The binder covered a patch on the receiver domain of a signal transduction response regulator from Desulfobacterales. This surface combined two helices with neighbouring loops, and nonpolar side chains with charged ones. The binder, a 94-residue minibinder, lay across it using its second and third helices. All the complexes described here were modelled, and the binding outcomes were predicted from them rather than measured.

Target sequence: MKKNKLRFLIVEDDEMIRIIHKDFLEELFPKCEIFEAENAAQGICQYFECSPNVILLDMMMPLMGGETFLDILEEGYSKKVLKYKPKIIVVTAIKDVKELMNIGKRFAVEAVISKPLVQSQLKALLEDWIE

Starting binder sequence: MSEEEKYEKAVEELREELEELREEAKELLKEAREEGNEAKRELVNEYLQMLDAFDELRRYARGESDNLVAKIRKAFKTARKNFDKLVEKFKAAQ

Co-folded model of the target and the binder:
């Protein structure tokens, strides 16, 4: 039985949060590849370059937010530029329930988690990928 | 003008616009360094990194529909507008 190698992309402008999320993923998936982006435009570039399976996406970033990231990925997928649909886990400080529900309906979004992200939440969401 | 010529023109216009803004941002970075304004310096550096990422995105848009190029340009315009607002906050604080 063969499993695809896990490739994660973390799109988050706060360096300390990126480090924390990376540590969670390395503990859960010791053999994974982890790519990072500090803004949405870099995130899109990393997606094209590295073809990640799972994306941890912050919706609230300076200059350009996660909504724009999702818009461009959705267009790229619809035009066959992106050949597969990643799993996107949104991790955000947004508190408004209606806004969070709308985010959950966006292209490729599998889950919406309020900051701070706890490792057990990632474990539960990704348990089918653990071993 | 053919669809292919319209596409190539749009991509080239984006490249030219990004280069001009990169040069302007480099001047703002020099100003921030001379002022000793670390927060402004960090903002301008982030903007420069974003401009570089947008420039690379046009590589992936090659051979794409005008819709993808238009979405990239719209995202860029939004980022530029947000940057201008944040820079104005530093000017207002002086």
């Amino acid at each position: 039985m063969k499993k695809n190698k896990l490739r994660f992309l973390i799109v988050e402008d706060d360096e300390m949060i990126r480090i924390i999320h990376k540590d969670f993923l390395e503990e859960l998936f010791p053999k994974c590849e982890i790519f990072e982006a500090e803004n949405a435009a870099q995130g899109i570039c990393q997606y094209f370059e590295c073809s990640p399976n799972v994306i941890l996406l912050d919706m609230m970033m300076p200059l350009m937010g996660g909504e724009t990231f999702l818009d461009i990925l959705e267009e790229g997928y619809s035009k066959k530029v992106l050949k597969y649909k990643p799993k996107i886990i949104v991790v955000t400080a947004i508190k408004d329930v209606k806004e969070l529900m709308n985010i959950g309906k966006r292209f490729a979004v599998e889950a919406v988690i309020s900051k701070p992200l706890v490792q057990s939440q990632l474990k539960a969401l990704l348990e089918d990928w653990i071993e | 003008m053919s669809e292919e010529e319209k596409y190539e023109k749009a991509v080239e216009e984006l490249r030219e616009e990004l280069e001009e803004l990169r040069e302007e941002a480099k001047e703002l970075l020099k100003e921030a360094r001379e002022e000793g304004n670390e927060a402004k310096r960090e903002l301008v550096n982030e903007y420069l990194q974003m401009l570089d990422a947008f420039d690379e995105l046009r590589r992936y848009a090659r051979g794409e529909s005008d819709n993808l190029v238009a979405k990239i340009r719209k995202a860029f315009k939004t980022a530029r507008k947000n940057f201008d607002k944040l820079v104005e906050k530093f000017k207002a604080a002086q």

Each round made one or more replacements in the running best, which at first was the starting binder.

Round 1 tried Met50Arg/Ala75Glu, which was predicted to destabilize the complex. On the binder's second helix, Met50 had rested against target Asn39, Leu63 and Met64, while Ala75, on the third, had grazed target Met64, Thr68 and Ile72. The variant could not be placed reliably. Both replacements put charge into largely nonpolar surroundings, so either could have been responsible.

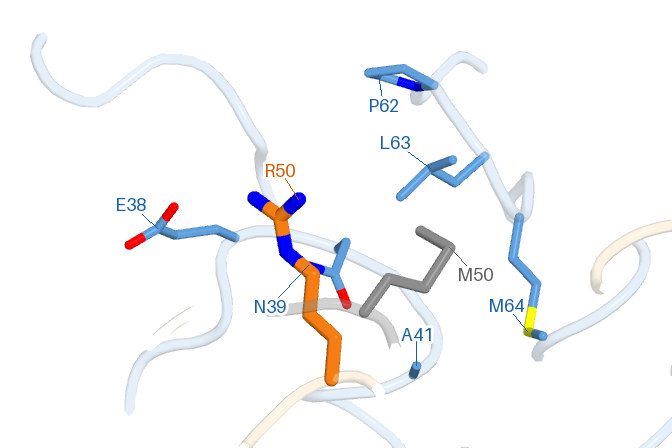
Met50Arg near target Asn39, Leu63 and Met64, with the old side chain in gray, the new one in orange and target residues in blue. The close-ups each come from a single predicted structure, whose polar contacts are dashed; the text follows the consensus of the predictions, so the two can differ.

In round 2, the Leu57Gln variant seemed from the prediction to bind less strongly than the running best. Binder Leu57, on the second helix, had packed against target Ile44, Cys45 and Phe48. With glutamine, no dependable arrangement emerged, probably because this greasy patch offered an amide little in return for shedding its water.

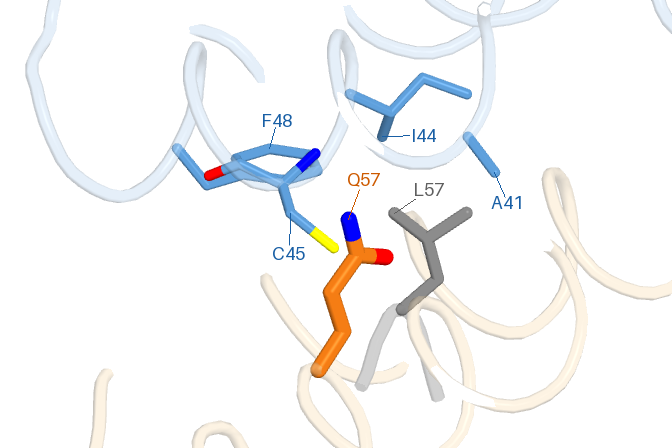
Leu57Gln beside target Ile44, Cys45 and Phe48.

In a word, the prediction for Leu68Phe in round 3 was neutral. Binder Leu68, on the third helix, had touched target Glu75 and Val81. Phenylalanine kept these and also reached target Phe48, Ile72 and Gly76. There was apparently room for a ring, but the broader contact brought no clear benefit, and leucine stayed.

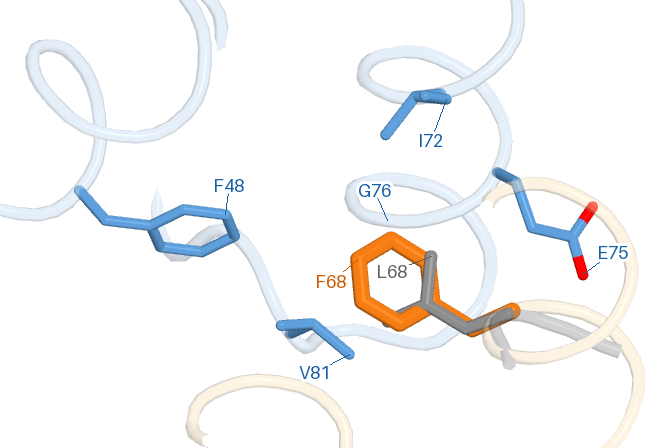
Leu68Phe among target Phe48, Ile72, Glu75, Gly76 and Val81.

With Ala53Met/Tyr60His in round 4, predicted recognition of the target was poorer than in the running best. On the binder's second helix, Ala53 had sat against target Ala41 and Gln42, and Tyr60 had leaned on target Phe48 and hydrogen-bonded to Glu49. The variant's position was uncertain. Methionine may have crowded a tight spot, or histidine may have covered the target's ring less well.

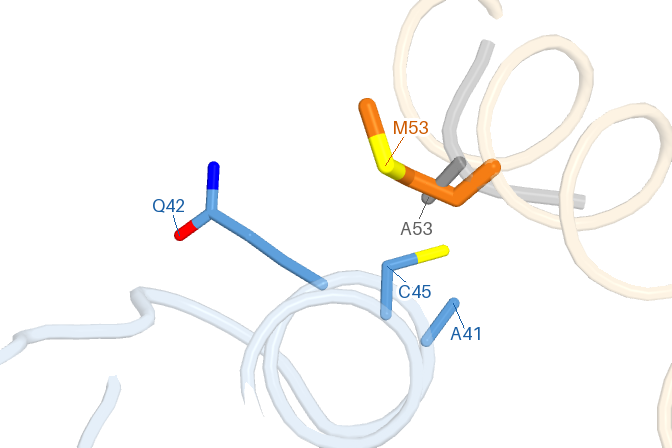
Ala53Met facing target Ala41, Gln42 and Cys45.

Round 5 brought Glu46Arg, which stabilized the modelled complex. Binder Glu46, on the second helix, had lain against target Pro62 and Leu63. Arginine instead formed a salt bridge with target Asp13, and binder Leu57 picked up target Ala41. A long, positive side chain within reach of an acidic loop residue likely explained the gain. This variant became the running best.

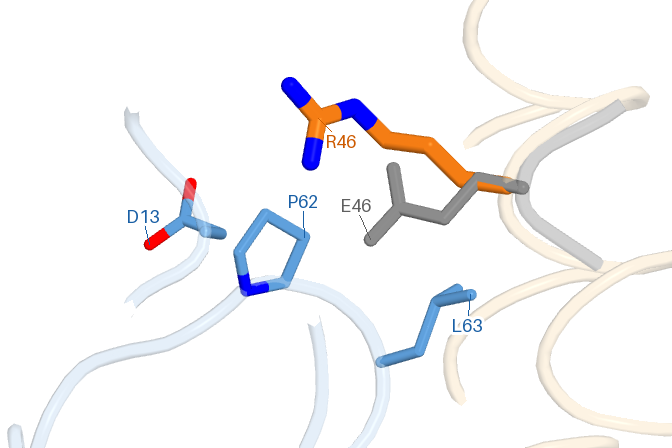
Glu46Arg with target Asp13, Pro62 and Leu63.

The Met50Trp/Phe54Tyr variant of round 6 was predicted to bind far less strongly than the running best. Binder Met50 and Phe54, a helical turn apart, had both pressed on target Met64, with Phe54 also meeting target Ala41. No trustworthy complex was obtained. The bulky indole or the added hydroxyl may have been too much for a closely fitted region.

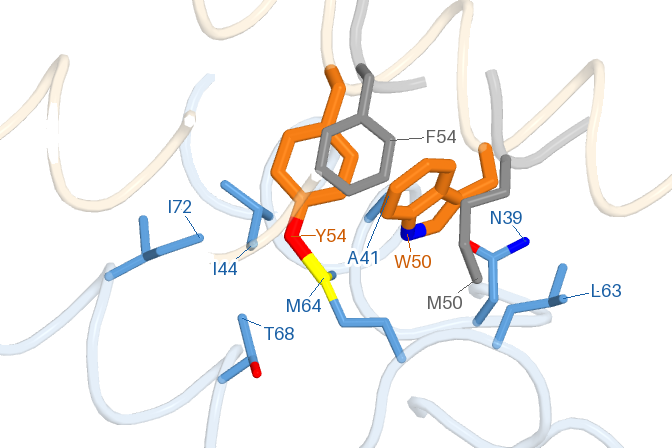
Met50Trp/Phe54Tyr around target Asn39, Ala41, Leu63 and Met64.

For Tyr60Ile in round 7, the computed verdict was better. Binder Tyr60 had contacted target Phe48 and Glu49, hydrogen-bonding to the latter. Isoleucine gave up that bond and settled against target Cys45 and Phe48. A compact hydrophobic side chain seemed to be worth more here than the polar link, and it was carried forward.

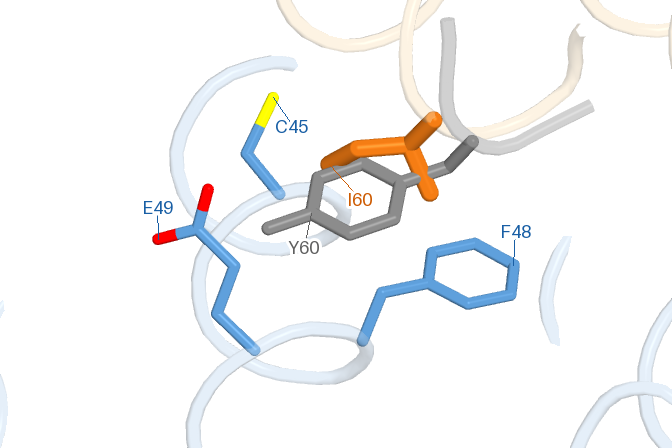
Tyr60Ile against target Cys45, Phe48 and Glu49.

In round 8, Met50Gln/Leu68Ile left modelled recognition far poorer than in the running best. Binder Gln50 still touched target Asn39 and Leu63 but lost Met64, while binder Ile68 kept target Glu75 but lost Val81. Elsewhere, binder Asn67 gained a hydrogen bond to target Glu75, and binder Ala75 met target Thr68. The lost nonpolar packing may have outweighed these additions, though neither replacement could be blamed individually.

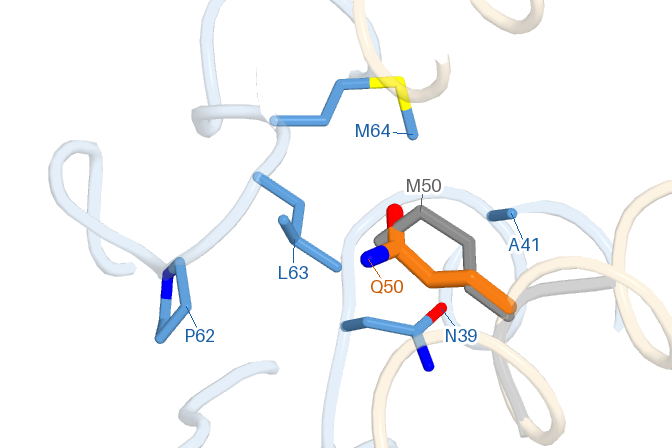
Met50Gln near target Asn39, Leu63 and Met64.

Leu68Lys, in round 9, was predicted to destabilize the complex greatly. Binder Leu68 had lain against target Glu75 and Val81, but the lysine variant found no convincing placement. Since phenylalanine had been tolerated, the likely trouble was a charge in a mostly hydrophobic site, despite the nearby glutamate.

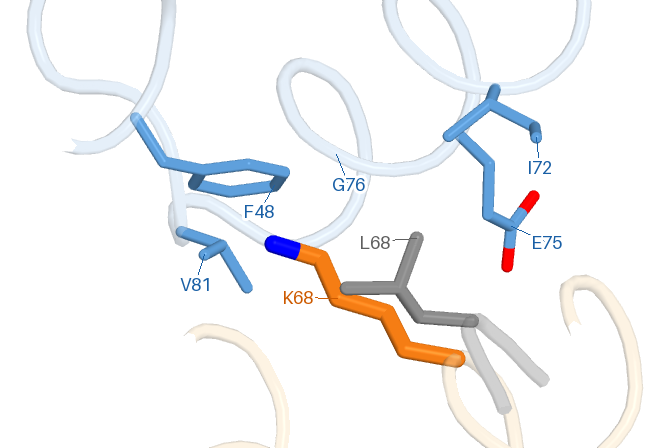
Leu68Lys laid onto the earlier design's pose, near target Phe48, Ile72, Glu75 and Val81.

Round 10's Gln49Ser/Lys71Ile variant appeared in the model to bind far more strongly than the running best. On the binder's second helix, Gln49 had only brushed target Glu38 and Asn39, whereas serine hydrogen-bonded to Glu38. On the third, Lys71 had touched target Glu75, and isoleucine added target Ile72. Binder Leu43, Arg46 and Leu68 gained target Leu63, Pro62 and Phe48 respectively, while binder Glu64 left target Val81. The short hydrogen-bond donor and the new hydrophobic contact may both have helped, and both replacements were kept.

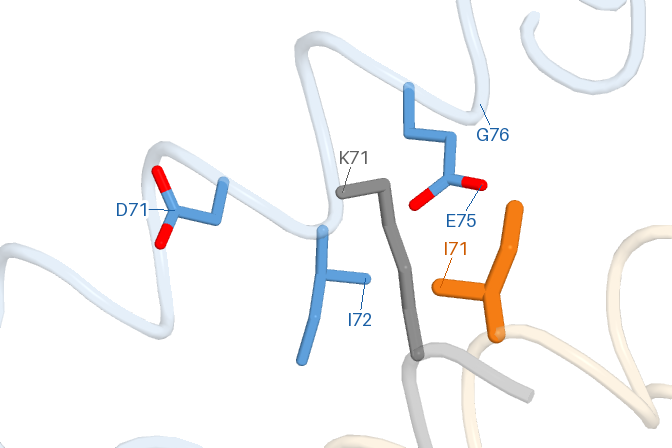
Lys71Ile beside target Asp71, Ile72, Glu75 and Gly76.

Summed up in a word, Met50Leu/Glu56His in round 11 was predicted to be better. Binder Leu50 preserved methionine's contacts with target Asn39, Leu63 and Met64. Binder Glu56, on the second helix, had touched target Cys45 with its charge close to target Glu49. Histidine stayed on Cys45 and hydrogen-bonded to that glutamate. Binder Ser49 also bonded to target Asn39, and binder Arg46 packed against target Asp13, though binder Ala79 slipped off target Met64. Relief of charge repulsion was a plausible cause, but was not tested alone. The pair joined the running best.

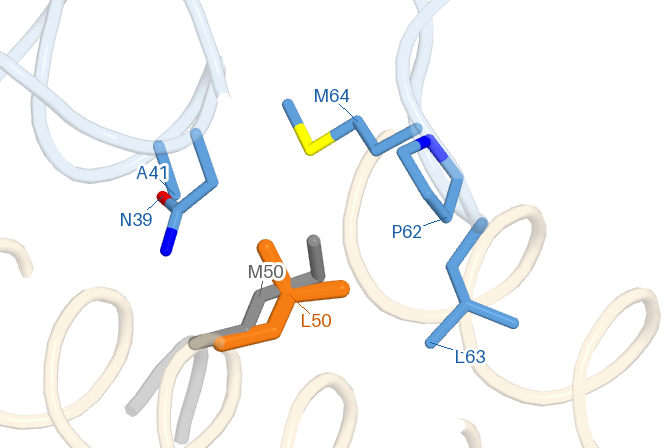
Met50Leu against target Asn39, Leu63 and Met64.

Under Leu43Tyr/Leu57Phe in round 12, computed recognition fell below that of the running best. At binder position 43, on the second helix, tyrosine traded target Leu63 for Pro62. Binder Phe57 retained target Ile44 and Cys45 and added Phe48. Leaving Leu63 or fitting in a larger ring may have been costly, but the contacts did not settle which.

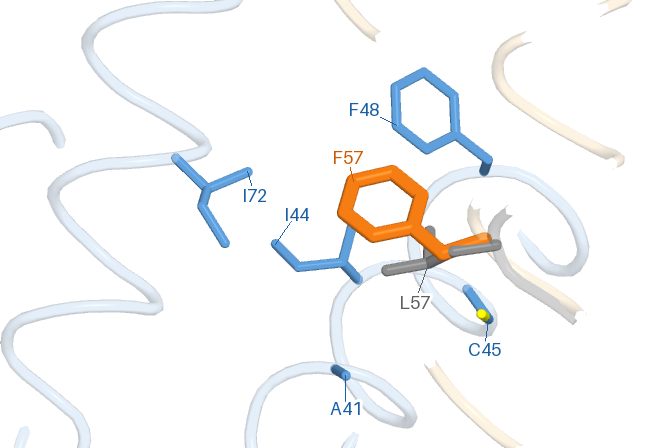
Leu57Phe among target Ile44, Cys45 and Phe48.

Round 13 introduced Tyr47Met/Ala79Thr, with a stabilizing effect on the predicted complex. Binder Met47, on the second helix, touched target Leu63 as tyrosine had. On the third helix, Ala79 had scarcely reached target Leu63 and Met64, while threonine packed against Leu63. Binder Arg46 lost its packing against target Asp13 but kept the salt bridge. Together the replacements may have enclosed the target's leucine more snugly, and both were adopted.

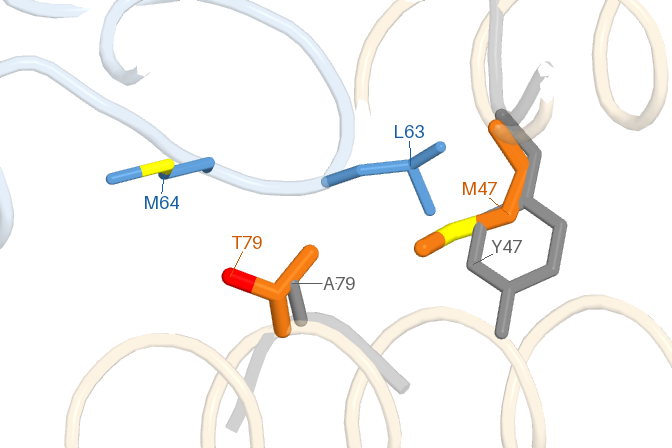
Tyr47Met/Ala79Thr around target Leu63 and Met64.

The model suggested that round 14's Leu50Tyr/Leu68Ile variant bound far less strongly than the running best. Binder Tyr50 kept leucine's partners, added target Ala41 and hydrogen-bonded to the backbone of target Pro62 and Met64. Binder Ile68 still touched target Phe48 and Val81, but binder Phe54 lost target Met64. Tyrosine may have displaced its neighbour, although Leu68Ile had also been present in round 8 and could have contributed to both setbacks.

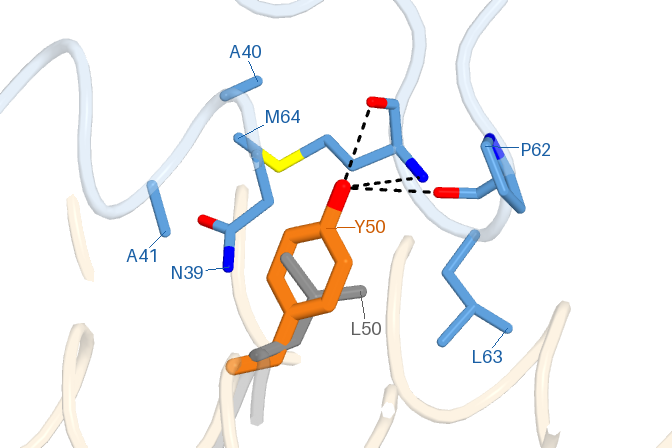
Leu50Tyr near target Asn39, Ala41, Pro62, Leu63 and Met64.

The forecast for Leu57Ala/Leu68Ser in round 15 was, put briefly, much worse. Binder Leu57 had covered target Ile44 and Cys45, but alanine only skimmed Cys45. Binder Leu68 had covered target Phe48 and Val81, but serine hardly reached Val81. Shortening both side chains probably left hydrophobic surface unfilled.

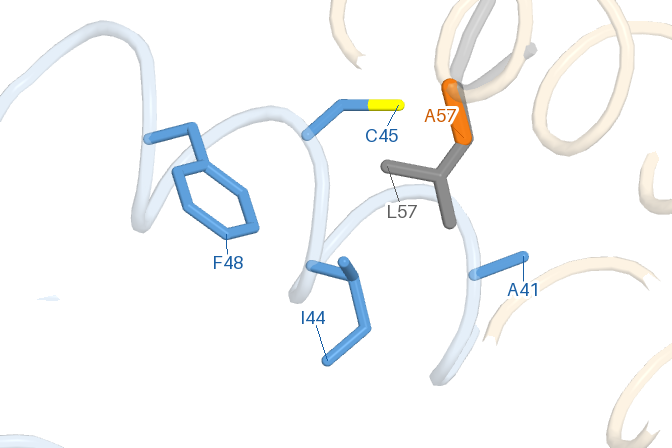
Leu57Ala opposite target Ile44, Cys45 and Phe48.

In round 16's Ala75Leu variant, predicted recognition was much poorer than in the running best. Binder Ala75 had rested on target Ile72, and leucine extended to target Met64 and Thr68 as well. However, binder Phe54 lost target Ala41, and binder Thr79 and Asn82 no longer packed against target Leu63. The larger side chain probably wedged the surfaces apart.

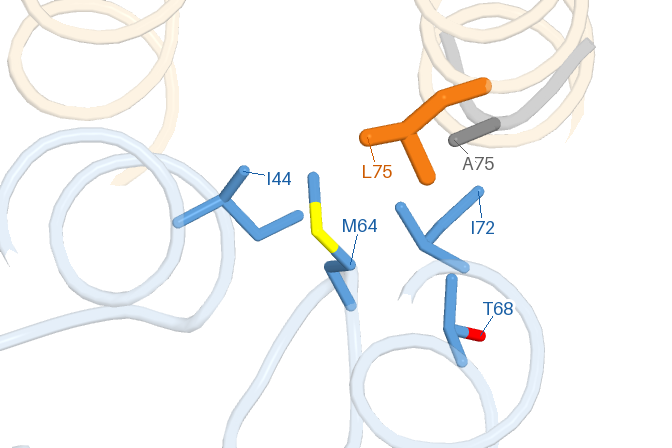
Ala75Leu among target Met64, Thr68 and Ile72.

Round 17 tested Asn67Glu/Lys74Arg, which left the predicted stability of the complex about unchanged. On the binder's third helix, Asn67 had lain against target Lys79, whereas glutamate made only glancing contact with it and target Val81. Binder Arg74 kept lysine's salt bridge to target Glu75 but came near the like-charged target Lys79. The main charge pair survived and little seemed to be gained, so the running best stood.

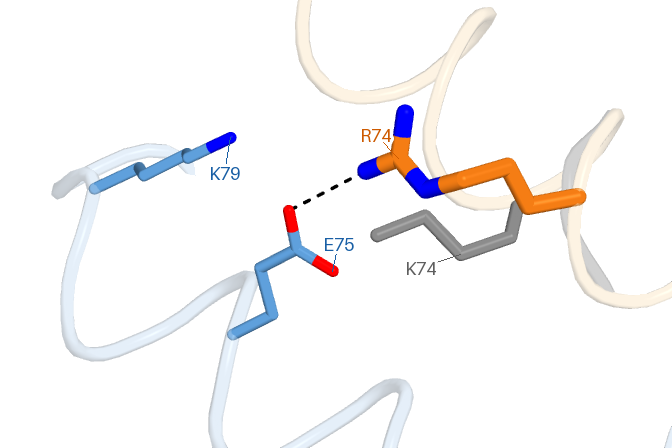
Lys74Arg with target Glu75 and Lys79.

The overall best was the design from round 13, carrying Glu46Arg/Tyr47Met/Gln49Ser/Met50Leu/Glu56His/Tyr60Ile/Lys71Ile/Ala79Thr. It was predicted to bind far better than the starting binder, with a confidently modelled interface.

Its sequence: MSEEEKYEKAVEELREELEELREEAKELLKEAREEGNEAKRELVNRMLSLLDAFDHLRRIARGESDNLVAIIRKAFKTTRKNFDKLVEKFKAAQ

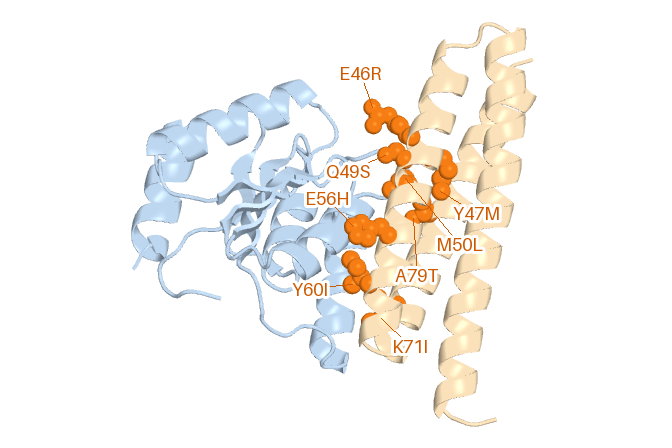
The whole final complex, with the target in pale blue, the binder in pale orange and side chains that differ from the start as orange spheres.

Against this target, the predictions favored closely fitted hydrophobic side chains over two areas. At the loop, binder Leu43, Met47, Leu50, Thr79 and Phe83 surrounded target Leu63, binder Asn82 hydrogen-bonded to its backbone, and binder Phe54 covered target Ala41 and Met64. On the helical surface, binder Leu57, Ile60, Leu68 and Ile71 between them covered target Ile44, Cys45, Phe48, Ile72 and Val81. Around these areas, the favored designs answered the target's acidic residues with positive or hydrogen-bonding partners: binder Arg46 for Asp13, Ser49 for Glu38, His56 for Glu49 and Lys74 for Glu75.

The predictions argued against glutamine at binder position 57, lysine at 68 and added bulk at 75, where alanine suited. Less certainly, because the replacements came in pairs, they discouraged polar or aromatic residues at 50, enlarging Ala53, and shortening or β-branching Leu68. Extra contacts alone were not enough, especially when they came at the expense of packing on target Leu63 and Met64.